# A nanobody against a Brachybacterium DUF3168 protein, variant by variant

The target is a DUF3168 domain-containing protein from Brachybacterium, possibly a single domain of it, and the binder is a 118-residue nanobody.

Target sequence: MGFANAQGLVNAHLSEATGLRCVTTIPTTRPDRFVRTIRTGGFLANGVTDVARLTFECWAKSKIDAQADAQQVRAAMLALRGVTLSGVKVHRVEEISAPMDSPDSDSSTPRYVLTHEVYLRGTHRKGQ

Starting design: EVQLVESGGGLVQPGGSLRLSCTASGMTSSDNVWGWYRQAPGNQRELAATILRSGRILYADSVKGRFTISRDKNTVYLQMNSLKPEDTAVYYCHLLLFPRSPPRPPYWGQGTQVTVSS

Modelled complex:
Amino acid sequence: MGFANAQGLVNAHLSEATGLRCVTTIPTTRPDRFVRTIRTGGFLANGVTDVARLTFECWAKSKIDAQADAQQVRAAMLALRGVTLSGVKVHRVEEISAPMDSPDSDSSTPRYVLTHEVYLRGTHRKGQ
Amino acid sequence: EVQLVESGGGLVQPGGSLRLSCTASGMTSSDNVWGWYRQAPGNQRELAATILRSGRILYADSVKGRFTISRDKNTVYLQMNSLKPEDTAVYYCHLLLFPRSPPRPPYWGQGTQVTVSS
Repeated sequence: MGFANAQGLVNAHLSEATGLRCVTTIPTTRPDRFVRTIRTGGFLANGVTDVARLTFECWAKSKIDAQADAQQVRAAMLALRGVTLSGVKVHRVEEISAPMDSPDSDSSTPRYVLTHEVYLRGTHRKGQ
Repeated sequence: EVQLVESGGGLVQPGGSLRLSCTASGMTSSDNVWGWYRQAPGNQRELAATILRSGRILYADSVKGRFTISRDKNTVYLQMNSLKPEDTAVYYCHLLLFPRSPPRPPYWGQGTQVTVSS
């Protein structure tokens, strides 16, 4: 039983679906506007379902832009309910935290943060 | 000023077919994401089908094999075959244009009703 890289899978989908610059690691030269996808936890349910807790940080030069980007990410994530991505079925998407105003503590850069859990079936050979 | 106009909804018997279309007026870009979403009474709006920037198509598992999304310049279509009562919903056209700078919100149509009933 193998499990998808939920962070990478979701990050790539969000880039394509929203057009926002979506990264898993903040680049050395930080862009003015981007989304960072972070796996912040989760658990394995029943040995076959990876429940990935994913936090999205939506960074921008203004709170208005950060909030707008967070709402786009939120909508794109909820749209994944019942969709198969690259052979991986997204059984469920649960909103853990709606977008929250959470500026970066070090730089005070505007940022909105939201958290979802995505339920991904592990892969195995059919008919086994 | 992009406006989306949907058409093709209506009442159909189970097992029937409908073809939805949605035309974007005002602006056209070859770098875009098209989609069809649907919302049944009492439910959240959900994705039915989308054509992503790369041309890759995603379907909700509930419609896969029965629905076909396609596009031609500024029009997107949804061919719906083997319709079931659970397909009854308002169907919304969705368009996202690139580049995203300056910021552009997604565009939505006003919706077209599809009712599958005997």

All structures and binding outcomes here come from computation, not measurement. Residues are numbered sequentially along each chain, and mutations are always in the binder.

The starting design lies across target helices and a neighboring strand. In CDR2, Leu52 rests on target Glu16 and Ala17, Ser54 hydrogen-bonds to that glutamate, Arg56 forms a salt bridge with it, and Leu58 meets target Leu85. In CDR3, Leu96 and Phe98 cover target Thr18 and Gly19, while Arg100 hydrogen-bonds to target Gln72. From the framework, Tyr37 touches target Ala79, and Asp61 engages target Gly82, Thr84 and Lys89.

Each variant is compared with the working design, the best so far, beginning with this one.

## Variant 1

Together, p.Leu58Glu, p.Arg100Pro and p.Pro103Ala are expected to reduce affinity sharply. The model cannot place this binder reliably. Glu58 brings charge to a hydrophobic contact with target Leu85, and Pro100 cannot donate arginine's hydrogen bond to target Gln72; either could be costly.

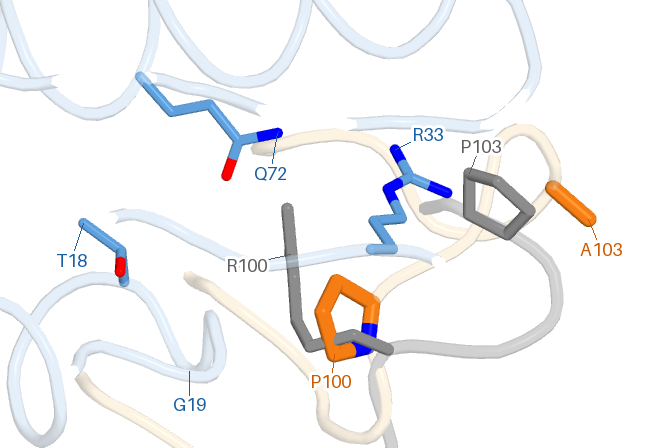
p.Arg100Pro and p.Pro103Ala on the earlier pose near target Thr18, Gly19, Arg33 and Gln72, with old side chains gray, new ones orange and target residues blue. Here and below, any dashes link polar atoms that lie close in one sampled model; some don't hold up in repeat predictions, and the text doesn't count them.

## Variant 2

With p.Arg56His, the binder is less likely to bind, by the model. No dependable pose emerges. Histidine is shorter than arginine and mostly neutral, so it probably cannot maintain the salt bridge to target Glu16.

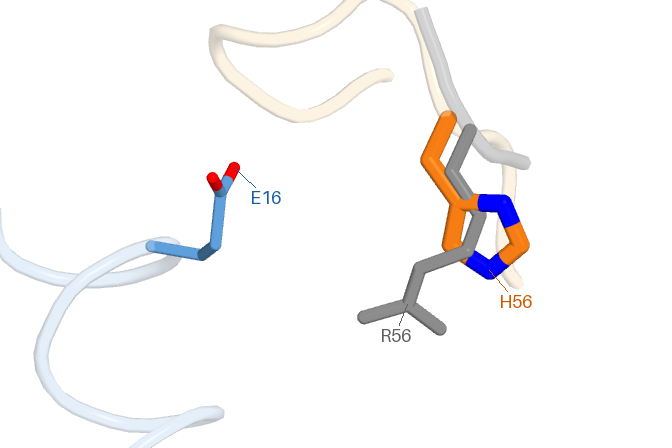
p.Arg56His beside target Glu16.

## Variant 3

The combination of p.Val33Tyr, p.Leu52Asn and p.Phe98Asn is far inferior by the score. Its placement is uncertain. Polar asparagines replace two hydrophobic side chains covering the target from Glu16 to Gly19, and the bulky tyrosine may crowd the same stretch.

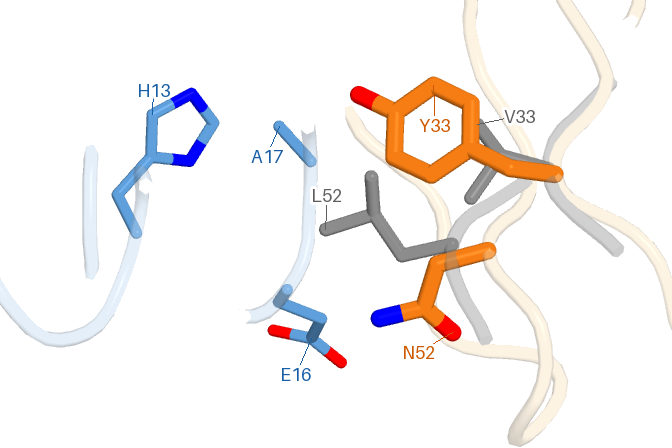
p.Val33Tyr and p.Leu52Asn on the earlier pose, near target His13, Glu16 and Ala17.

## Variant 4

Introducing p.Val33Lys, p.Ser54Arg and p.Tyr59Trp makes binding much less likely, by the model. Positive charges near target Glu16 look attractive, but long side chains may not fit where small Val33 and Ser54 sat. Without a trustworthy pose, that remains conjecture.

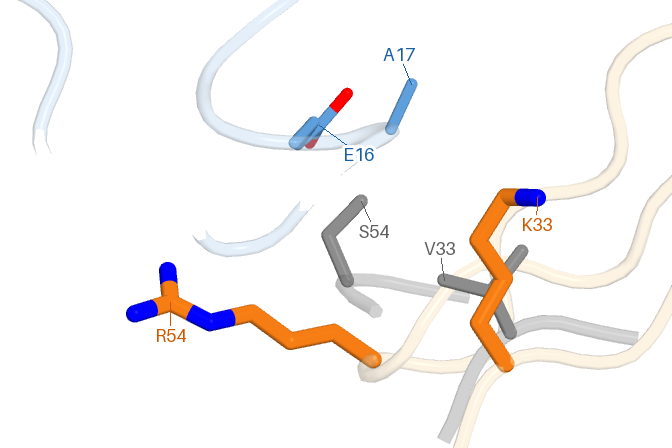
p.Ser54Arg and p.Val33Lys near target Glu16 and Ala17.

## Variant 5

A large drop in affinity is expected from p.Leu52Ser, p.Ser54Phe and p.Arg56Ser. The model finds no convincing arrangement. Packing, hydrogen bonding and charge pairing around target Glu16 all change at once, so their costs cannot be separated.

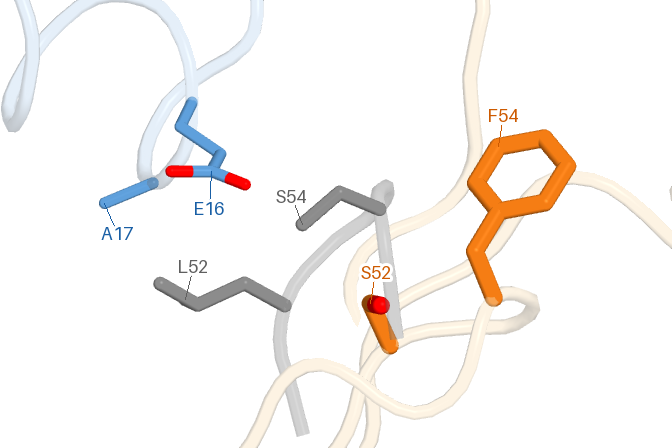
p.Ser54Phe and p.Leu52Ser on the earlier pose, beside target Glu16 and Ala17.

## Variant 6

By the score, p.Val33Ser, p.Arg56His and p.Leu58Asn give a far inferior design. The pose is unresolved. His56 alone did less damage, suggesting an added penalty from Ser33 or from polar Asn58 facing target Leu85.

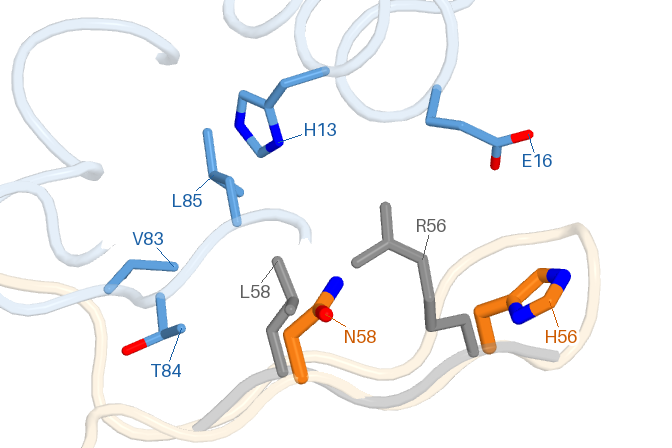
p.Leu58Asn and p.Arg56His with target His13, Glu16, Val83, Thr84 and Leu85.

## Variant 7

The mutations p.Ser54Val, p.Leu58Gly and p.Tyr59Asn are expected to reduce affinity greatly. Valine lacks the hydroxyl that bonded to target Glu16, and glycine leaves nothing to cover target Leu85. These are plausible causes, though no reliable complex is available to inspect.

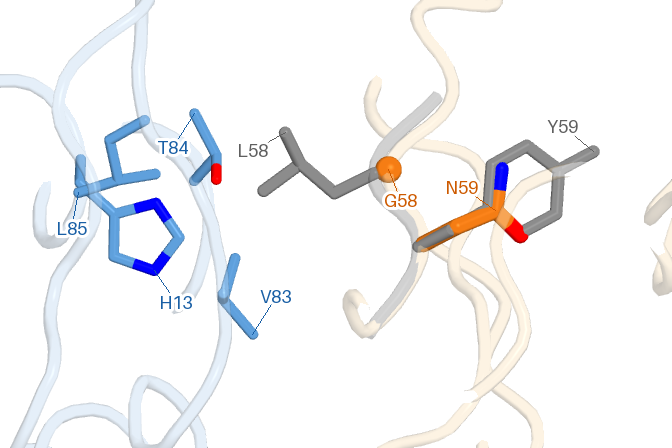
p.Leu58Gly and p.Tyr59Asn on the earlier pose, near target His13, Val83, Thr84 and Leu85.

## Variant 8

On its own, p.Leu52Phe is expected to enhance affinity greatly, and it enters the working design. Phenylalanine lies against target Glu16 and Ala17 as leucine did, and its broad ring probably covers the helix better.

Elsewhere, Pro103 settles against target Arg33, and Arg100 forms a backbone hydrogen bond with it despite their like charges. Ser54 loses its bond to target Glu16 and Phe98 leaves target Thr18, so neither contact appears essential.

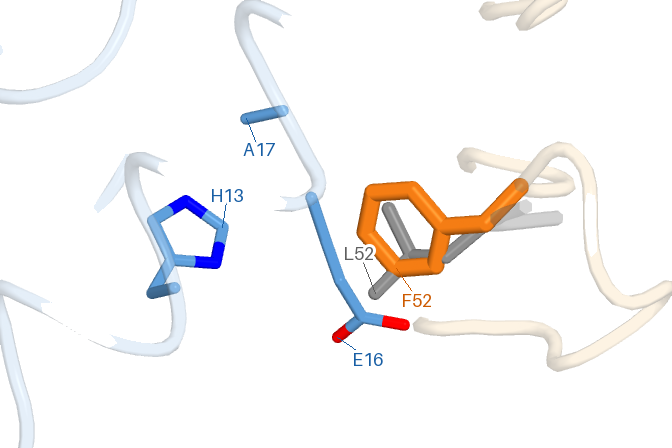
p.Leu52Phe with target His13, Glu16 and Ala17.

## Variant 9

With p.Ser101Asp, expected affinity is essentially unchanged, and the working design keeps serine. Ser101 has no lasting target contact, and aspartate only grazes target Arg33. Opposite charges seem to offer little without a well-formed pair.

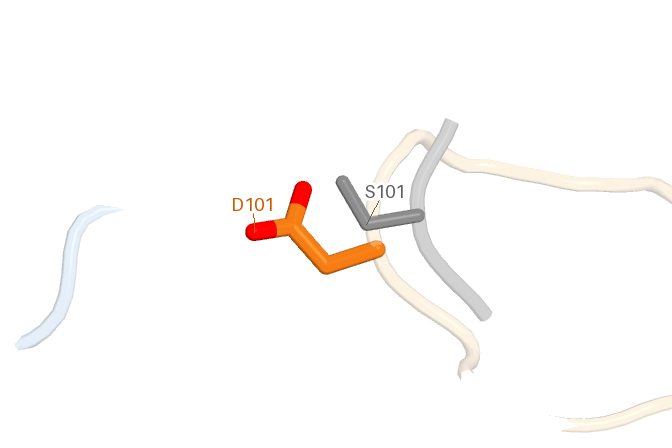
p.Ser101Asp, with no target residue close enough to draw.

## Variant 10

Combining p.Phe52Leu, p.Arg56Leu and p.Phe98Tyr is inferior by the score. The binder adopts another pose: Leu52 only skims the target, and Leu56 meets target Ala79 in place of the Glu16 salt bridge. Tyr98 still covers target Gly19, which suggests the CDR2 changes matter more.

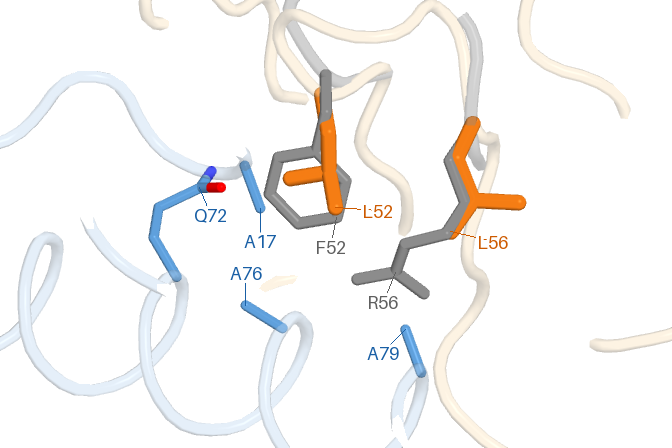
p.Phe52Leu and p.Arg56Leu, with the old binder laid onto the new pose, near target Ala17, Gln72, Ala76 and Ala79.

## Variant 11

A binder carrying p.Ser54Pro, p.Arg100Asp and p.Pro103Gly is far less likely to bind, by the model. It sits differently. Arg100's contacts with target Thr18, Gly19, Arg33 and Gln72 give way to a backbone hydrogen bond between Asp100 and target Gln67. Gly103 loses proline's packing against target Arg33 and Asp65, and may loosen the loop.

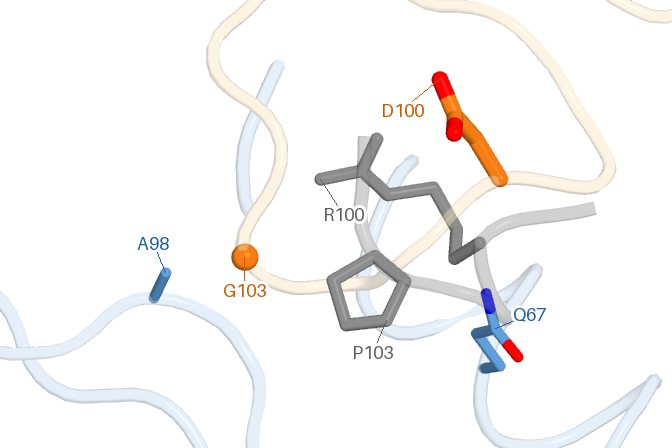
p.Arg100Asp and p.Pro103Gly, with the old binder laid onto the new pose, near target Gln67 and Ala98.

## Variant 12

Together, p.Thr28Asn, p.Trp34Met and p.Ile57Pro are superior by the score, and all join the working design. None of these positions holds a steady target contact before or after. Arg100's close like-charge approach to target Arg33 disappears, as does Pro106's packing against target Gln72. Reduced repulsion might help, but the contacts do not clearly explain the gain.

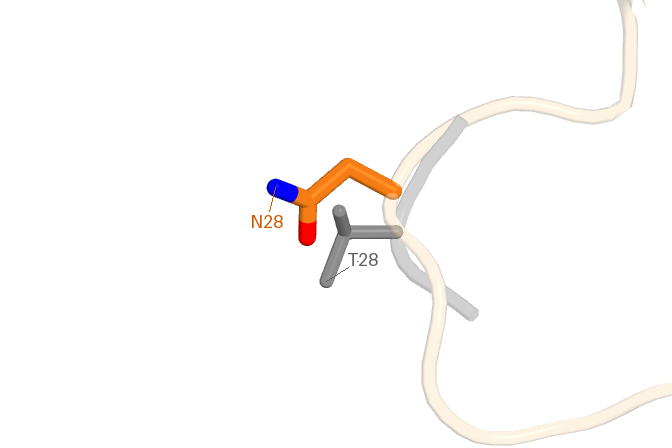
p.Thr28Asn, with no target residue close enough to draw.

## Variant 13

Affinity is expected to fall steeply with p.Arg56Lys, p.Phe98Tyr and p.Pro103Lys. No pose is well supported. Lysine at 56 keeps the charge but lacks arginine's forked grip for target Glu16. Lys103 replaces a compact ring nestled against target Arg33, Asp65 and Ala68, and could be repelled by that arginine.

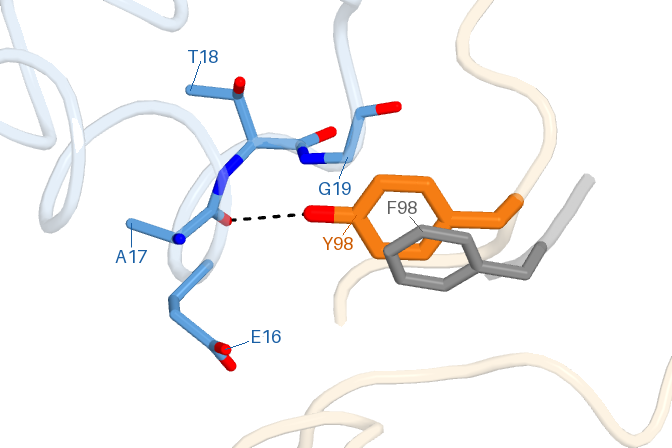
p.Phe98Tyr beside target Glu16, Ala17, Thr18 and Gly19.

## Variant 14

The model finds binding much more likely with p.Asp31Ile, p.Phe98Ile and p.Pro106Ser, and the working design takes all three. Ile31 has no steady contact, Ile98 gives up phenylalanine's contact with target Gly19, and Ser106 merely brushes target Gln72.

The new contacts come from neighbors: Asn32 hydrogen-bonds to the backbone of target Glu16, Val33 closes onto target Ala17, and Pro99 covers target Gly19. The loops may now seat more closely, though no single mutation can be credited.

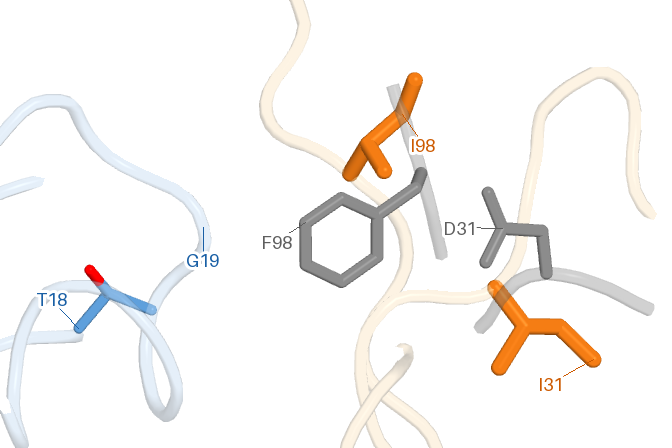
p.Phe98Ile and p.Asp31Ile near target Thr18 and Gly19.

## Variant 15

The set p.Asn32Ser, p.Pro99Gln and p.Arg104Thr is far inferior by the score. Its docking is uncertain. Serine may be too short to reach the backbone of target Glu16, and flexible glutamine probably cannot reproduce proline's fit over target Gly19 and Leu20.

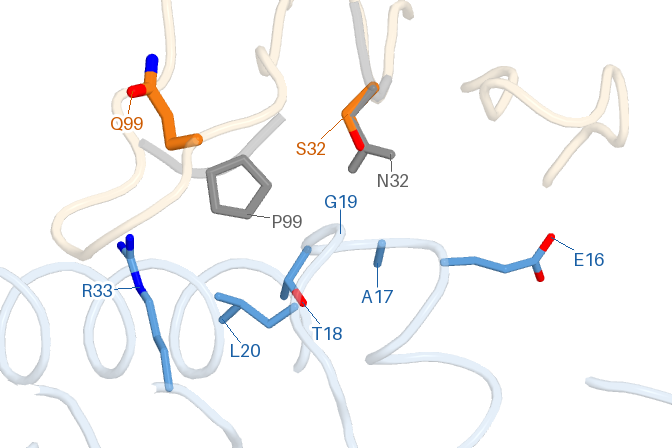
p.Pro99Gln and p.Asn32Ser on the earlier pose, near target Glu16, Gly19, Leu20 and Arg33.

## Variant 16

With p.Phe52Arg, p.Ser54Lys and p.Tyr59Val, a large reduction in affinity is expected. The model settles on no reliable orientation. Extra positive charge near target Glu16 apparently does not compensate for the changes, which include losing the ring over target Ala17.

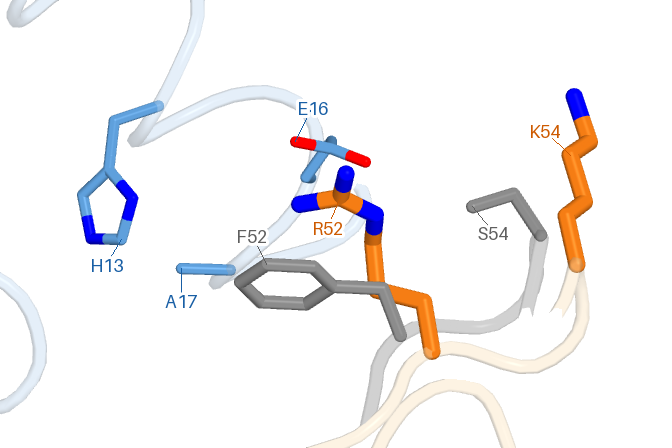
p.Phe52Arg and p.Ser54Lys on the earlier pose, near target His13, Glu16 and Ala17.

## Variant 17

Making p.Val33Ile, p.Pro105Thr and p.Ser106Thr leaves the design far less likely to bind, by the model. Ile33 only grazes target Ala17, where valine fitted closely, perhaps because space is tight. Thr106 has no steady contact. Thr105 gains a hydrogen bond to target Gln72 but gives up proline's rigidity, a reminder that a new bond need not improve a design.

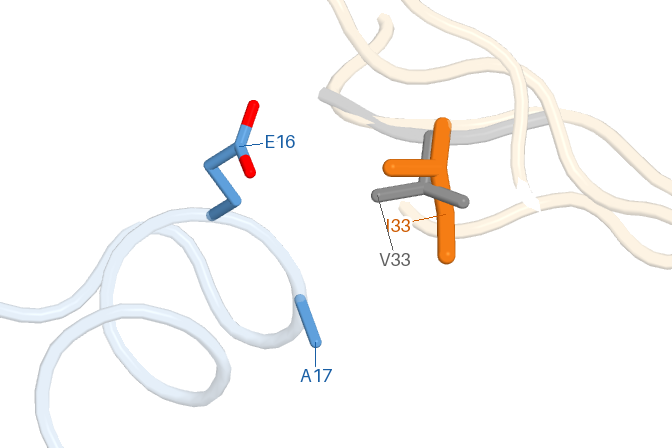
p.Val33Ile beside target Glu16 and Ala17.

## Variant 18

By the score, p.Phe52Met, p.Ser54Ala and p.Ser101Gln are far inferior. The complex cannot be modelled with confidence. Methionine lacks the flat ring that rested on target Glu16 and Ala17. Ser101 by now hydrogen-bonds to target Asp65, and the longer glutamine may disturb that fit.

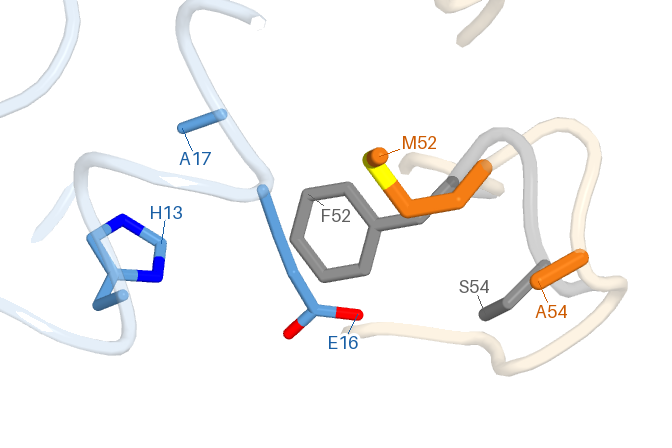
p.Phe52Met and p.Ser54Ala on the earlier pose, near target His13, Glu16 and Ala17.

## The final design

The best design is variant 14, which carries p.Thr28Asn, p.Asp31Ile, p.Trp34Met, p.Leu52Phe, p.Ile57Pro, p.Phe98Ile and p.Pro106Ser. It is expected to bind far more tightly than the start, and its interface is predicted with confidence.

Final design: EVQLVESGGGLVQPGGSLRLSCTASGMNSSINVMGWYRQAPGNQRELAATIFRSGRPLYADSVKGRFTISRDKNTVYLQMNSLKPEDTAVYYCHLLLIPRSPPRPSYWGQGTQVTVSS

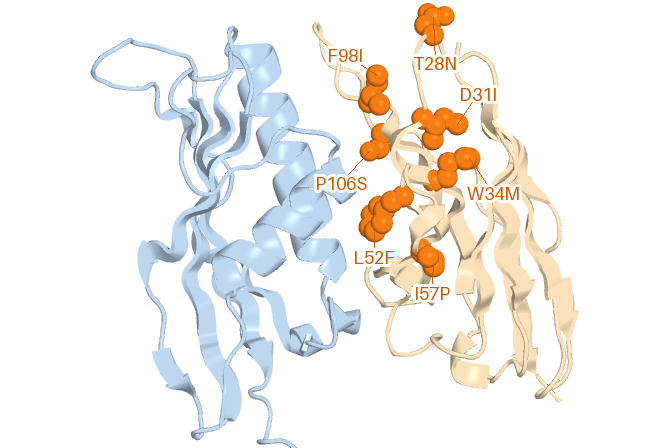
The whole final complex, with the target pale blue, the binder pale orange and side chains that differ from the start as orange spheres.

## What this target wants

The predictions favor close coverage of the target from Glu16 to Leu20. Single mutations give the firmest evidence: aromatic Phe52 over target Glu16 and Ala17, and Arg56 paired with that glutamate. Binder Asn32 supplies a hydrogen bond to the target backbone, while hydrophobic Val33, Leu96 and Pro99 complete the cover.

On one flank, the modelled interface uses hydrophobic Leu58 against target Val83 and Leu85, Tyr37 against target Ala79, and polar Asp61 bonding to target Gly82 and Thr84. On the other, Arg100 makes a backbone hydrogen bond with target Arg33, small Ser101 bonds to target Asp65, and compact Pro103 fits against target Ile64 and Ala68.

The predictions disfavor replacing binder Arg56. Less certainly, since the mutations came in groups, they disfavor losing the ring at 52, stripping hydrophobic bulk from 58, enlarging 33, crowding target Glu16 with extra positive charge, and replacing the prolines at 99, 103 and 105. They also favor exploring positions beside the interface, where mutations may help neighboring residues fit.